# An antibody Fv against a bacterial cyclase

The target is a bacterial cyclase, with the sequence: MITLRIEHKVSDYDGWKKAFDNDPINRKKSGVKRYRIYRPTDDENYVIIELDFDNIEQAHSTQIALHKLFGMIEGKLVFGGKTKILTMIEITES

The starting Fv, with its heavy (H:) and light (L:) chains each numbered sequentially: VH: EVQLVQSGAEVKKPGESLKISCKGSGYTFASTGIGWVRQMPGKGLEWMGYIAHFADLTRYSEKFKVQVTISADKSISTAYLQWSSLKASDTAMYYCARVTSVIDLEAGYNVWGQGTLVTVSS VL: DIVMTQTPLSLSVTPGQPASISCRSSQSVLNIFGINFLHWYLQKPGQSPQLLIYEASNRASGVPDRFSGSGSGTDFTLKISRVEAEDVGVYYCMQDLQTPFTFGQGTKVEIK

Modelled complex:
């Protein structure tokens, strides 16, 4: 499992969520199998998104597309978009 | 087939208003954006601005920022370019073009409308 | 603003001969992932612009392999290995790394 983690500030969460739901990257065609959206408990205008993929090539392509998208909306809706591609090394219960 | 179809040619007088349209078909309009490009007679291409439909967000070239309004109606898959008061210097061909999504893999403006000729003369 | 400068502005070519067009940007159009936000368009007489090359070196769908793009950062080249009559028109480079998006002045290609 490959996960693309995305983080950025938003000017307004509800406005950002509408843009996200409009699905400008076409998550299904891009190979996103599932996703999670987080908001820090102490920062309501910051979002963390995790997109899960079966293969790293789809994650890389999606990462490039997202940074093009950030360039279109930077400074008005999204601020300081950052991404990292992750692979799970360990999952353990204690 | 992905297409952008623009409204027909316009002949106007200085001071009149005008709204031209660009209708997209064959793709999910709300997931993309539309840019507008001016070409004055015998001249090159000039980027005017775009609307990112997915974010309800517009950006303008500073040259055009107070001269035109860019908008869209997603319910009918149509983007607009609008002047409140035309000048003779607005005589030009105006193209709309689709901003590429990840699903097309081709970047840049990959689909263009046929153009709308606007003639403003006294 | 990123200024895009094309040379030459006009080119007259014997059919079957190669042609080369240069585009230089005033600032790098290379992003942090190594992607050049530089595209080439052809506007044939009386037509809308059409995408030829995207991201410096990738041919758009349906574009013949006699067209190739190269370069990175600030210096880019479009080559036509053998010019055909259907290749006449005005060629533009364009950057979309940052707003305002900007085009080169255009290079008119004619058959002599």
């Amino acid at each position: 499992m490959i996960t693309l983690r995305i983080e950025h500030k938003v000017s307004d969460y509800d406005g950002w969520k509408k843009a996200f739901d409009n699905d400008p990257i076409n998550r299904k065609k891009s190979g996103v199998k599932r996703y999670r959206i987080y908001r820090p408990t102490d920062d309501e205008n910051y979002v963390i998104i995790e997109l899960d993929f079966d293969n790293i090539e789809q994650a890389h392509s999606t990462q490039i597309a997202l940074h093009k998208l950030f360039g279109m909306i930077e400074g008005k809706l999204v601020f300081g978009g950052k991404t990292k591609i992750l692979t799970m090394i360990e999952i353990t219960e204690s | 087939e992905v297409q952008l179809v623009q409204s027909g040619a316009e002949v106007k007088k200085p001071g009149e208003s005008l709204k031209i349209s660009c209708k997209g078909s064959g793709y999910t309009f709300a997931s993309t954006g539309i840019g507008w490009v001016r070409q004055m007679p015998g001249k090159g291409l000039e980027w005017m601005g775009y609307i990112a439909h997915f974010a309800d967000l517009t950006r303008y070239s500073e040259k055009f920022k107070v001269q035109v309004t860019i908008s869209a109606d997603k319910s009918i898959s149509t983007a607009y370019l609008q002047w409140s008061s035309l000048k003779a210097s607005d005589t030009a061909m105006y193209y709309c073009a689709r901003v590429t999504s990840v699903i097309d893999l081709e970047a840049g403006y990959n689909v263009w409308g046929q153009g709308t000729l606007v003639t403003v003369s006294s | 603003d990123i200024v895009m400068t094309q040379t030459p502005l006009s080119l007259s070519v014997t059919p079957g001969q190669p042609a080369s067009i240069s585009c230089r940007s005033s600032q790098s159009v290379l992003n942090i992932f190594g992607i050049n936000f530089l595209h080439w368009y052809l506007q044939k007489p009386g037509q809308s612009p059409q995408l030829l090359i995207y991201e410096a070196s990738n041919r758009a769908s349906g574009v013949p392999d006699r067209f190739s793009g190269s370069g990175s950062g600030t210096d880019f080249t479009l080559k036509i290995s053998r010019v055909e009559a259907e290749d006449v028109g005005v060629y533009y480079c364009m950057q979309d790394l940052q707003t305002p998006f900007t085009f080169g002045q255009g290079t008119k290609v004619e058959i002599k």

All structures and outcomes here are computed predictions, not verified by measurement.

## CDR-H1 and CDR-H2

In silico, the first mutant, H:Y50Q/H:A55G, should lower affinity for the target. In the starting Fv, H:Y50 lies against target M72 and hydrogen-bonds to its backbone, while H:A55 grazes target A19, I73 and L77. The mutant cannot be placed reliably on the target. Losing the ring or making the loop more flexible with glycine could each be responsible. The starting Fv remains the working design.

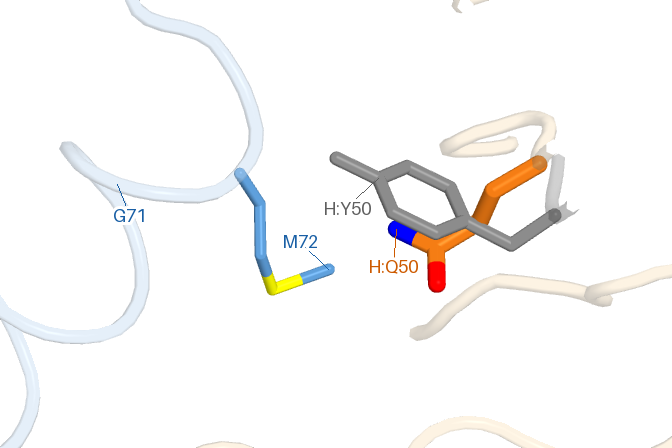
H:Y50Q, with the old side chain in gray, the new one in orange, and target G71 and M72 in blue. Here and below, any dashes link polar atoms that lie close in one sampled model; some don't hold up in repeat predictions, and the text doesn't count them.

H:S31N likely makes the binder neither tighter nor looser than the working design. Serine hydrogen-bonds to the backbone of target N22, whereas the longer asparagine bonds to the backbone of D23 and rests against P24. This looks like an even trade, and serine stays.

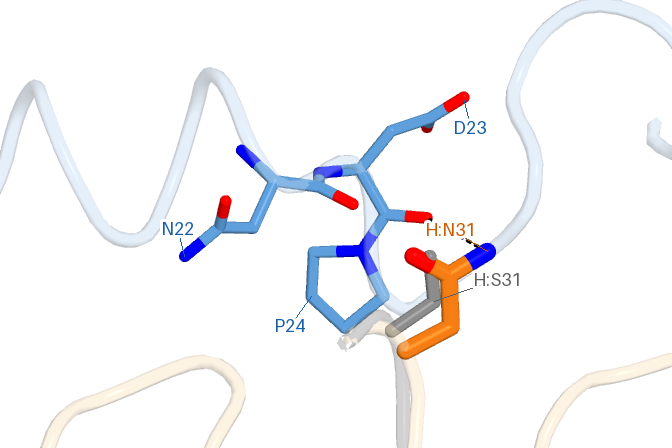
H:S31N beside target N22, D23 and P24.

Grafting H:F54V onto the working design is predicted to loosen its grip. The H:F54 ring sits among target P24, L69, M72 and I73, and its backbone hydrogen-bonds to N22. The mutant has no dependable bound structure, but valine is probably too short to span this hydrophobic patch.

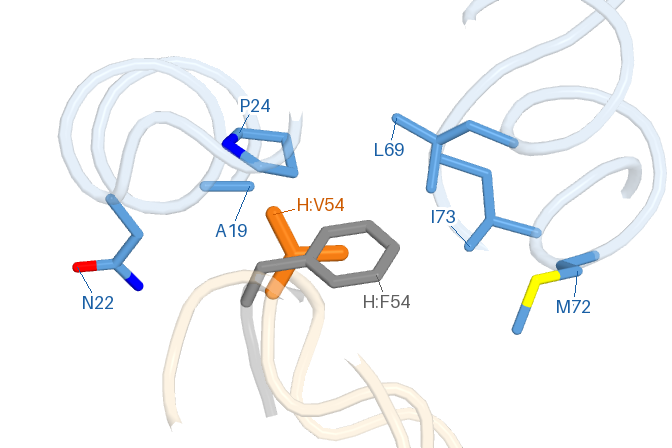
H:F54V among target N22, P24, L69, M72 and I73.

## CDR-H3 and the CDR-H2 aromatics

In silico, H:S101V/H:I103P should raise affinity. H:S101 only brushes target P24, while valine presses against P24, I25, K68 and L69. H:I103 lies on target N26 and K29, while proline instead meets I25, S30, S61 and A65.

Valine plausibly suits these largely nonpolar surroundings better than a hydroxyl does, and proline may stiffen the loop, though their contributions cannot be separated. Both edits enter the working design.

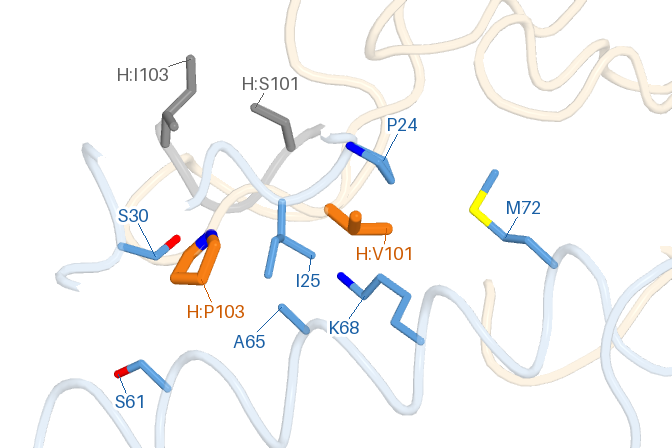
H:S101V/H:I103P near target P24, I25, S30, S61, A65 and K68, with the old binder laid onto the new pose.

H:F54S/H:V101L likely makes a far looser binder than the working design. Its position on the target is uncertain, so only the old contacts offer clues. Serine removes the ring from the patch around target L69 and I73, and leucine may be too long for the spot valine fills between target I25 and K68. Neither edit is kept.

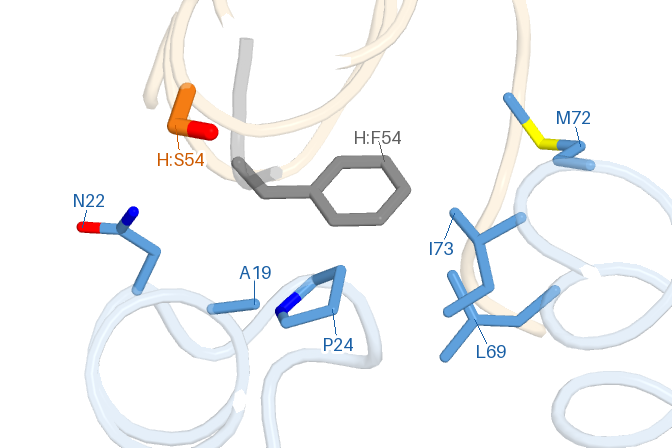
H:F54S near target P24, L69, M72 and I73, with the mutant laid onto the earlier design's pose.

Adding H:Y50W/H:F54T to the working design is expected to loosen its grip greatly, and no trustworthy complex emerges. Tryptophan is bulkier than H:Y50 and lacks its hydroxyl for bonding to the target M72 backbone. Threonine, like valine and serine before it, probably cannot cover the surface under H:F54.

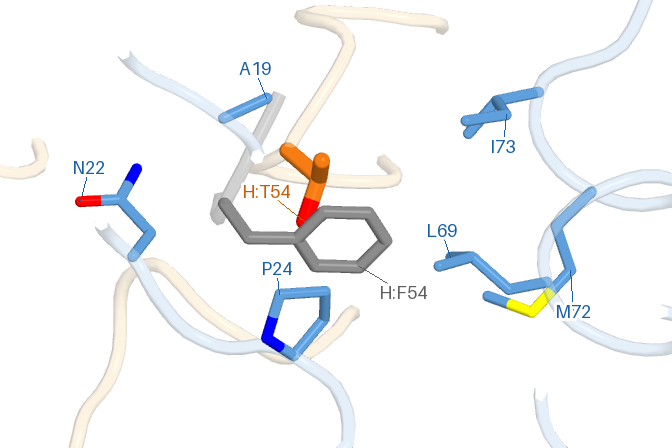
H:F54T facing target P24, L69, M72 and I73.

## The CDR-H3 tip and neighboring loops

In silico, H:D104E should increase affinity. Aspartate makes only glancing contact with target S61, and glutamate has no consistent partner in this mutant. Elsewhere, H:V101 gains target A65 but loses P24, H:P103 loses target S30, and the H:T58 backbone gives up its hydrogen bond to target K76. These shifts do not explain the improvement. The edit is carried forward.

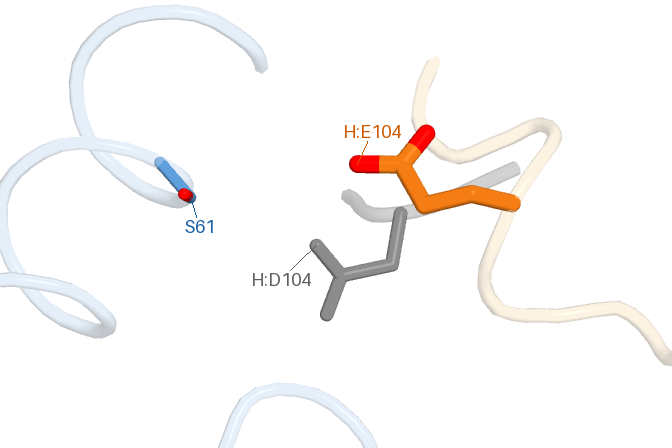
H:D104E beside target S61.

H:R59K/H:V101A likely leaves the binder looser than the working design. Arginine hydrogen-bonds to the backbone of target M72 and E74, and lysine bonds to G71 and M72 instead. H:V101 contacts target I25, A65, K68 and L69, of which alanine retains only L69. The lost nonpolar contact is a plausible cause, although the lysine may also matter.

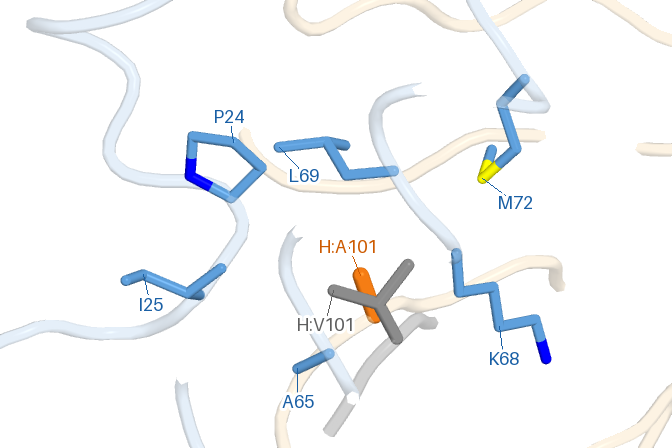
H:V101A among target I25, A65, K68 and L69.

Grafting H:V102P onto the working design weakens its modelled grip. Proline rests on target I25 just as valine does, but H:V101 loses target K68 and H:S31 loses its bond to the target N22 backbone. The H:T58 bond to target K76 returns. Proline's constrained backbone may shift how the loop seats its neighbors.

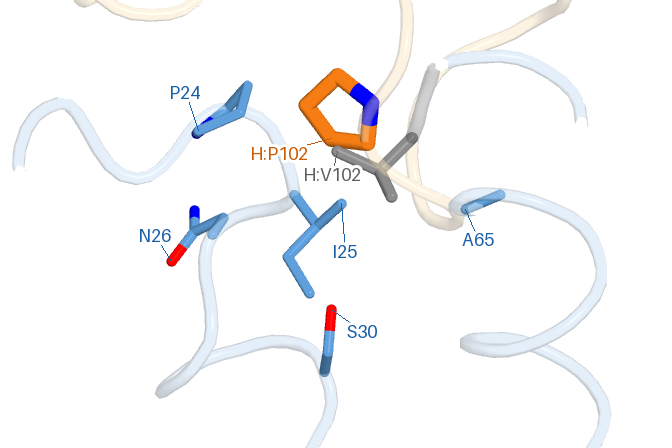
H:V102P near target P24, I25 and N26.

In silico, H:A30F/H:V102W should reduce affinity. H:30 only skims target N22, whether it is alanine or phenylalanine. Tryptophan keeps target I25, adds N26 and hydrogen-bonds to the P24 backbone. H:V101 also gains target P24 and H:P103 gains target S30 and T62, while the H:S31 bond to target N22 disappears. The extra contacts evidently do not ensure a better design, and the pair is dropped.

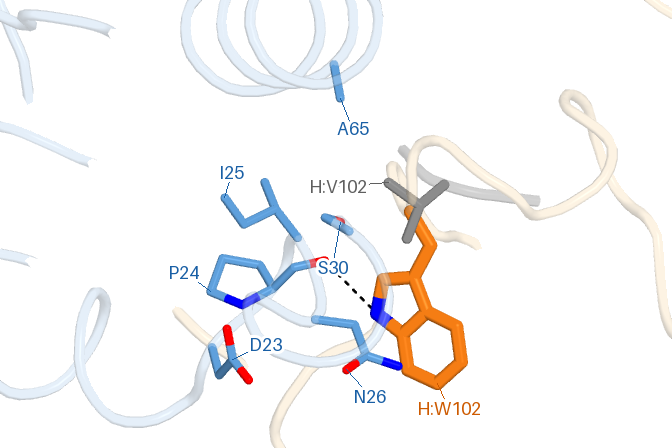
H:V102W in the double mutant, near target P24, I25 and N26.

H:V102W alone likely binds about as tightly as the working design. Tryptophan makes the same contacts with target P24, I25 and N26, H:P103 gains target S30, and H:S31 again loses its hydrogen bond, so gains and losses may cancel. The comparison points to H:A30F as the liability in the previous pair, though its contacts do not show why. H:V102 stays.

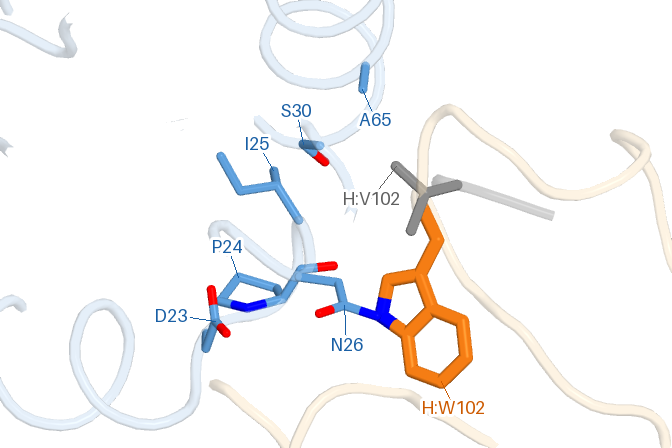
H:V102W alone, near target P24, I25 and N26.

## CDR-H2 near target I73

Putting H:L57V into the working design is predicted to improve its grip greatly. Leucine and valine both lie against target I73 and K76, so the contacts do not account for so large a change. The shorter, beta-branched side chain may fit the same surface with less strain. The working design takes on this edit.

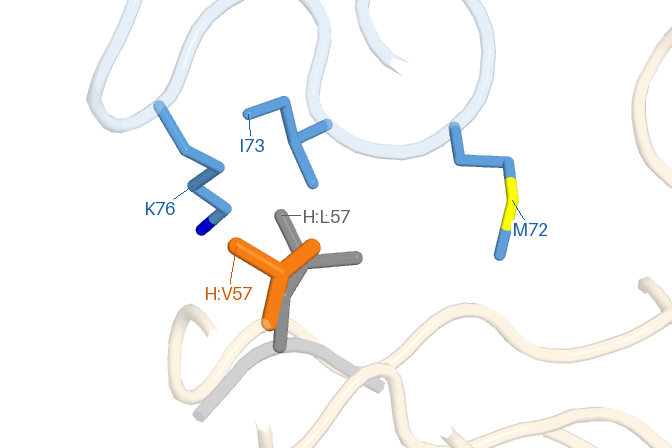
H:L57V beside target M72, I73 and K76.

In silico, H:A55L/H:E106Y should lower affinity sharply. Leucine presses on target A19, I73 and L77, which alanine hardly reaches. H:E106 hydrogen-bonds to target N26, whereas tyrosine abandons that bond and leans on K68. Crowding at H:55, the lost polar contact, or both could explain the result.

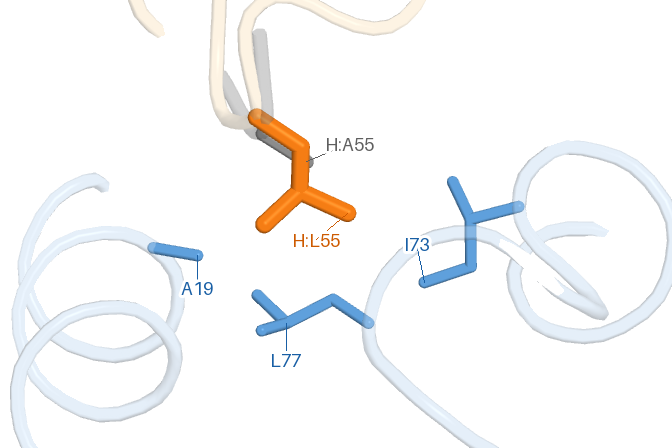
H:A55L facing target A19, I73 and L77.

H:A55L/L:D96H likely makes a much looser binder than the working design, with no binding geometry that can be trusted. Histidine removes the negative charge with which L:D96 forms a salt bridge to target K68. Leucine again adds bulk near target A19, I73 and L77. H:A55L is suspect because both pairs containing it fare badly, but each also removes a polar interaction.

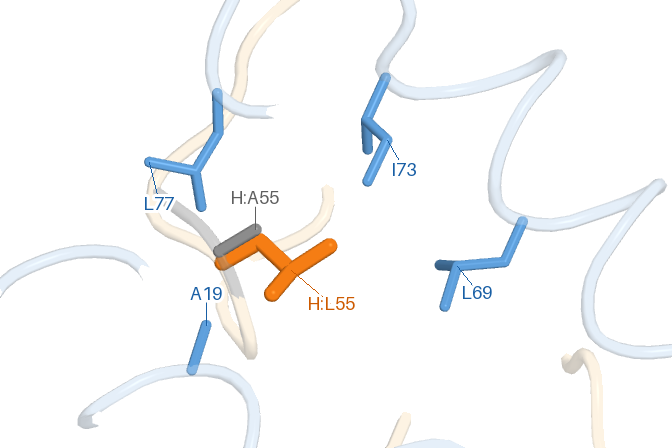
H:A55L near target A19, L69, I73 and L77.

## Heavy and light loops around target P24 and K68

Grafting H:V102A/L:F101W onto the working design strengthens its computed grip. Alanine keeps the contact with target I25 and forms a backbone-to-backbone hydrogen bond with P24. L:F101 has no stable target contact, but the larger tryptophan reaches M72. In addition, H:V101 gains target P24, and H:P103 gains target I25 and S30.

A smaller side chain may let CDR-H3 settle closer while the indole fills space beside the methionine. Both edits are kept, and neither can be credited alone.

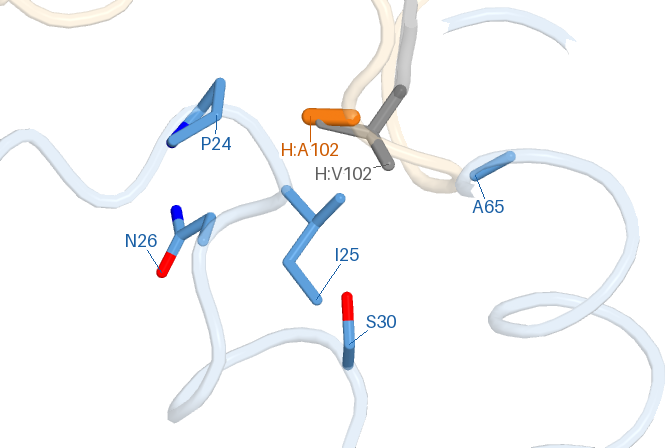
H:V102A beside target P24, I25 and N26.

In silico, H:H53L/H:A102S should leave affinity about where it is. H:53 stays at the fringe of target N22 with either side chain. Serine keeps target I25 but loses the backbone bond to P24. The L:D96 backbone gains a hydrogen bond to target K68, while H:V99 and H:E104 no longer lie against target M72 and N26, respectively. These changes may offset each other, and the working design is unchanged.

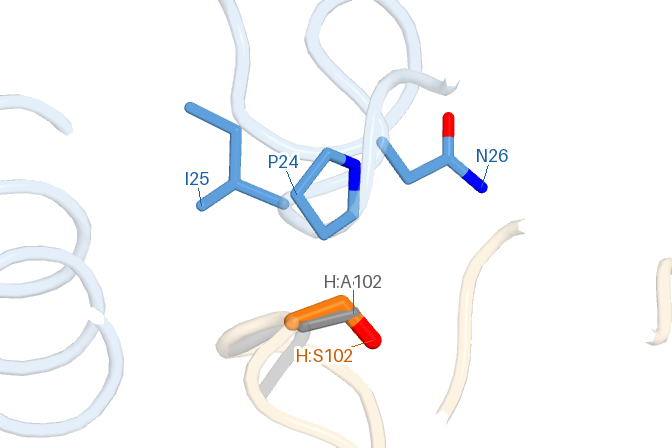
H:A102S beside target P24, I25 and N26.

H:H53L/L:F37Y likely makes a tighter binder than the working design. H:53 still only grazes target N22, and tyrosine lies along target K68 as phenylalanine does. Again the L:D96 backbone gains its bond to target K68 and H:V99 loses target M72. Since H:H53L also appears in the preceding neutral pair, the tyrosine may be what helps, perhaps by offering a more polar edge near the lysine. Neither edit is tested alone, however, and both are adopted.

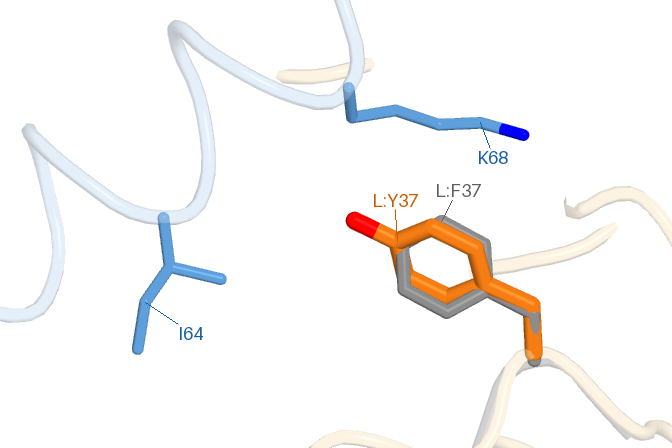
L:F37Y next to target I64 and K68.

## The whole interface

The best design carries H:H53L/H:L57V/H:S101V/H:V102A/H:I103P/H:D104E and L:F37Y/L:F101W. It is predicted to bind far better than the starting Fv, and its interface is modelled with confidence.

Its sequence is: VH: EVQLVQSGAEVKKPGESLKISCKGSGYTFASTGIGWVRQMPGKGLEWMGYIALFADVTRYSEKFKVQVTISADKSISTAYLQWSSLKASDTAMYYCARVTVAPELEAGYNVWGQGTLVTVSS VL: DIVMTQTPLSLSVTPGQPASISCRSSQSVLNIFGINYLHWYLQKPGQSPQLLIYEASNRASGVPDRFSGSGSGTDFTLKISRVEAEDVGVYYCMQDLQTPWTFGQGTKVEIK

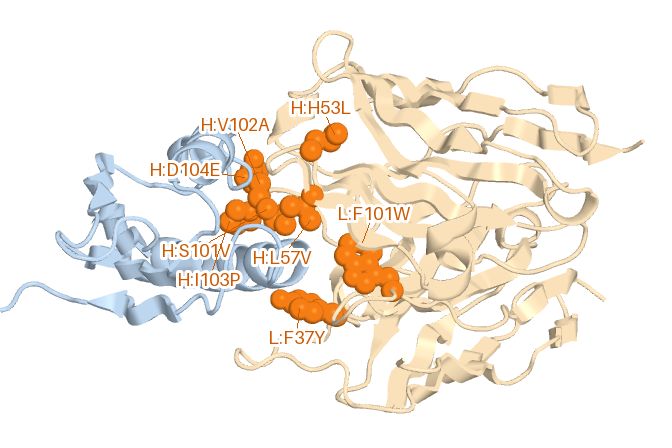
The whole final complex, with the target in pale blue, the binder in pale orange, and side chains that differ from the start as orange spheres.

In CDR-H2, the predictions favor an aromatic H:F54 over target P24, L69 and I73, with a compact valine at H:57 against target I73 and K76. H:Y50 and H:R59 supply hydrogen bonds to the target backbone around M72 and E74, as H:S31 of CDR-H1 does at target N22.

In CDR-H3, they favor modest nonpolar side chains, with H:V101, H:A102 and H:P103 covering target P24, I25 and the helix from S61 to L69. Glutamate is preferred to aspartate at H:104, and in the final model it reaches target N26 and K29.

The favored light chain surrounds target K68 with the acidic L:D96 and the aromatic L:Y37. L:W101 meets target M72, and the hydrophobic L:F33 and L:I35 cover the helix around target I64.

The predictions argue against small replacements for H:F54 and proline at H:102, and probably against phenylalanine at H:30. Less certainly, because the evidence comes from paired edits, they disfavor replacing H:Y50, H:A55 or H:V101, or giving up the acids at L:96 and H:106.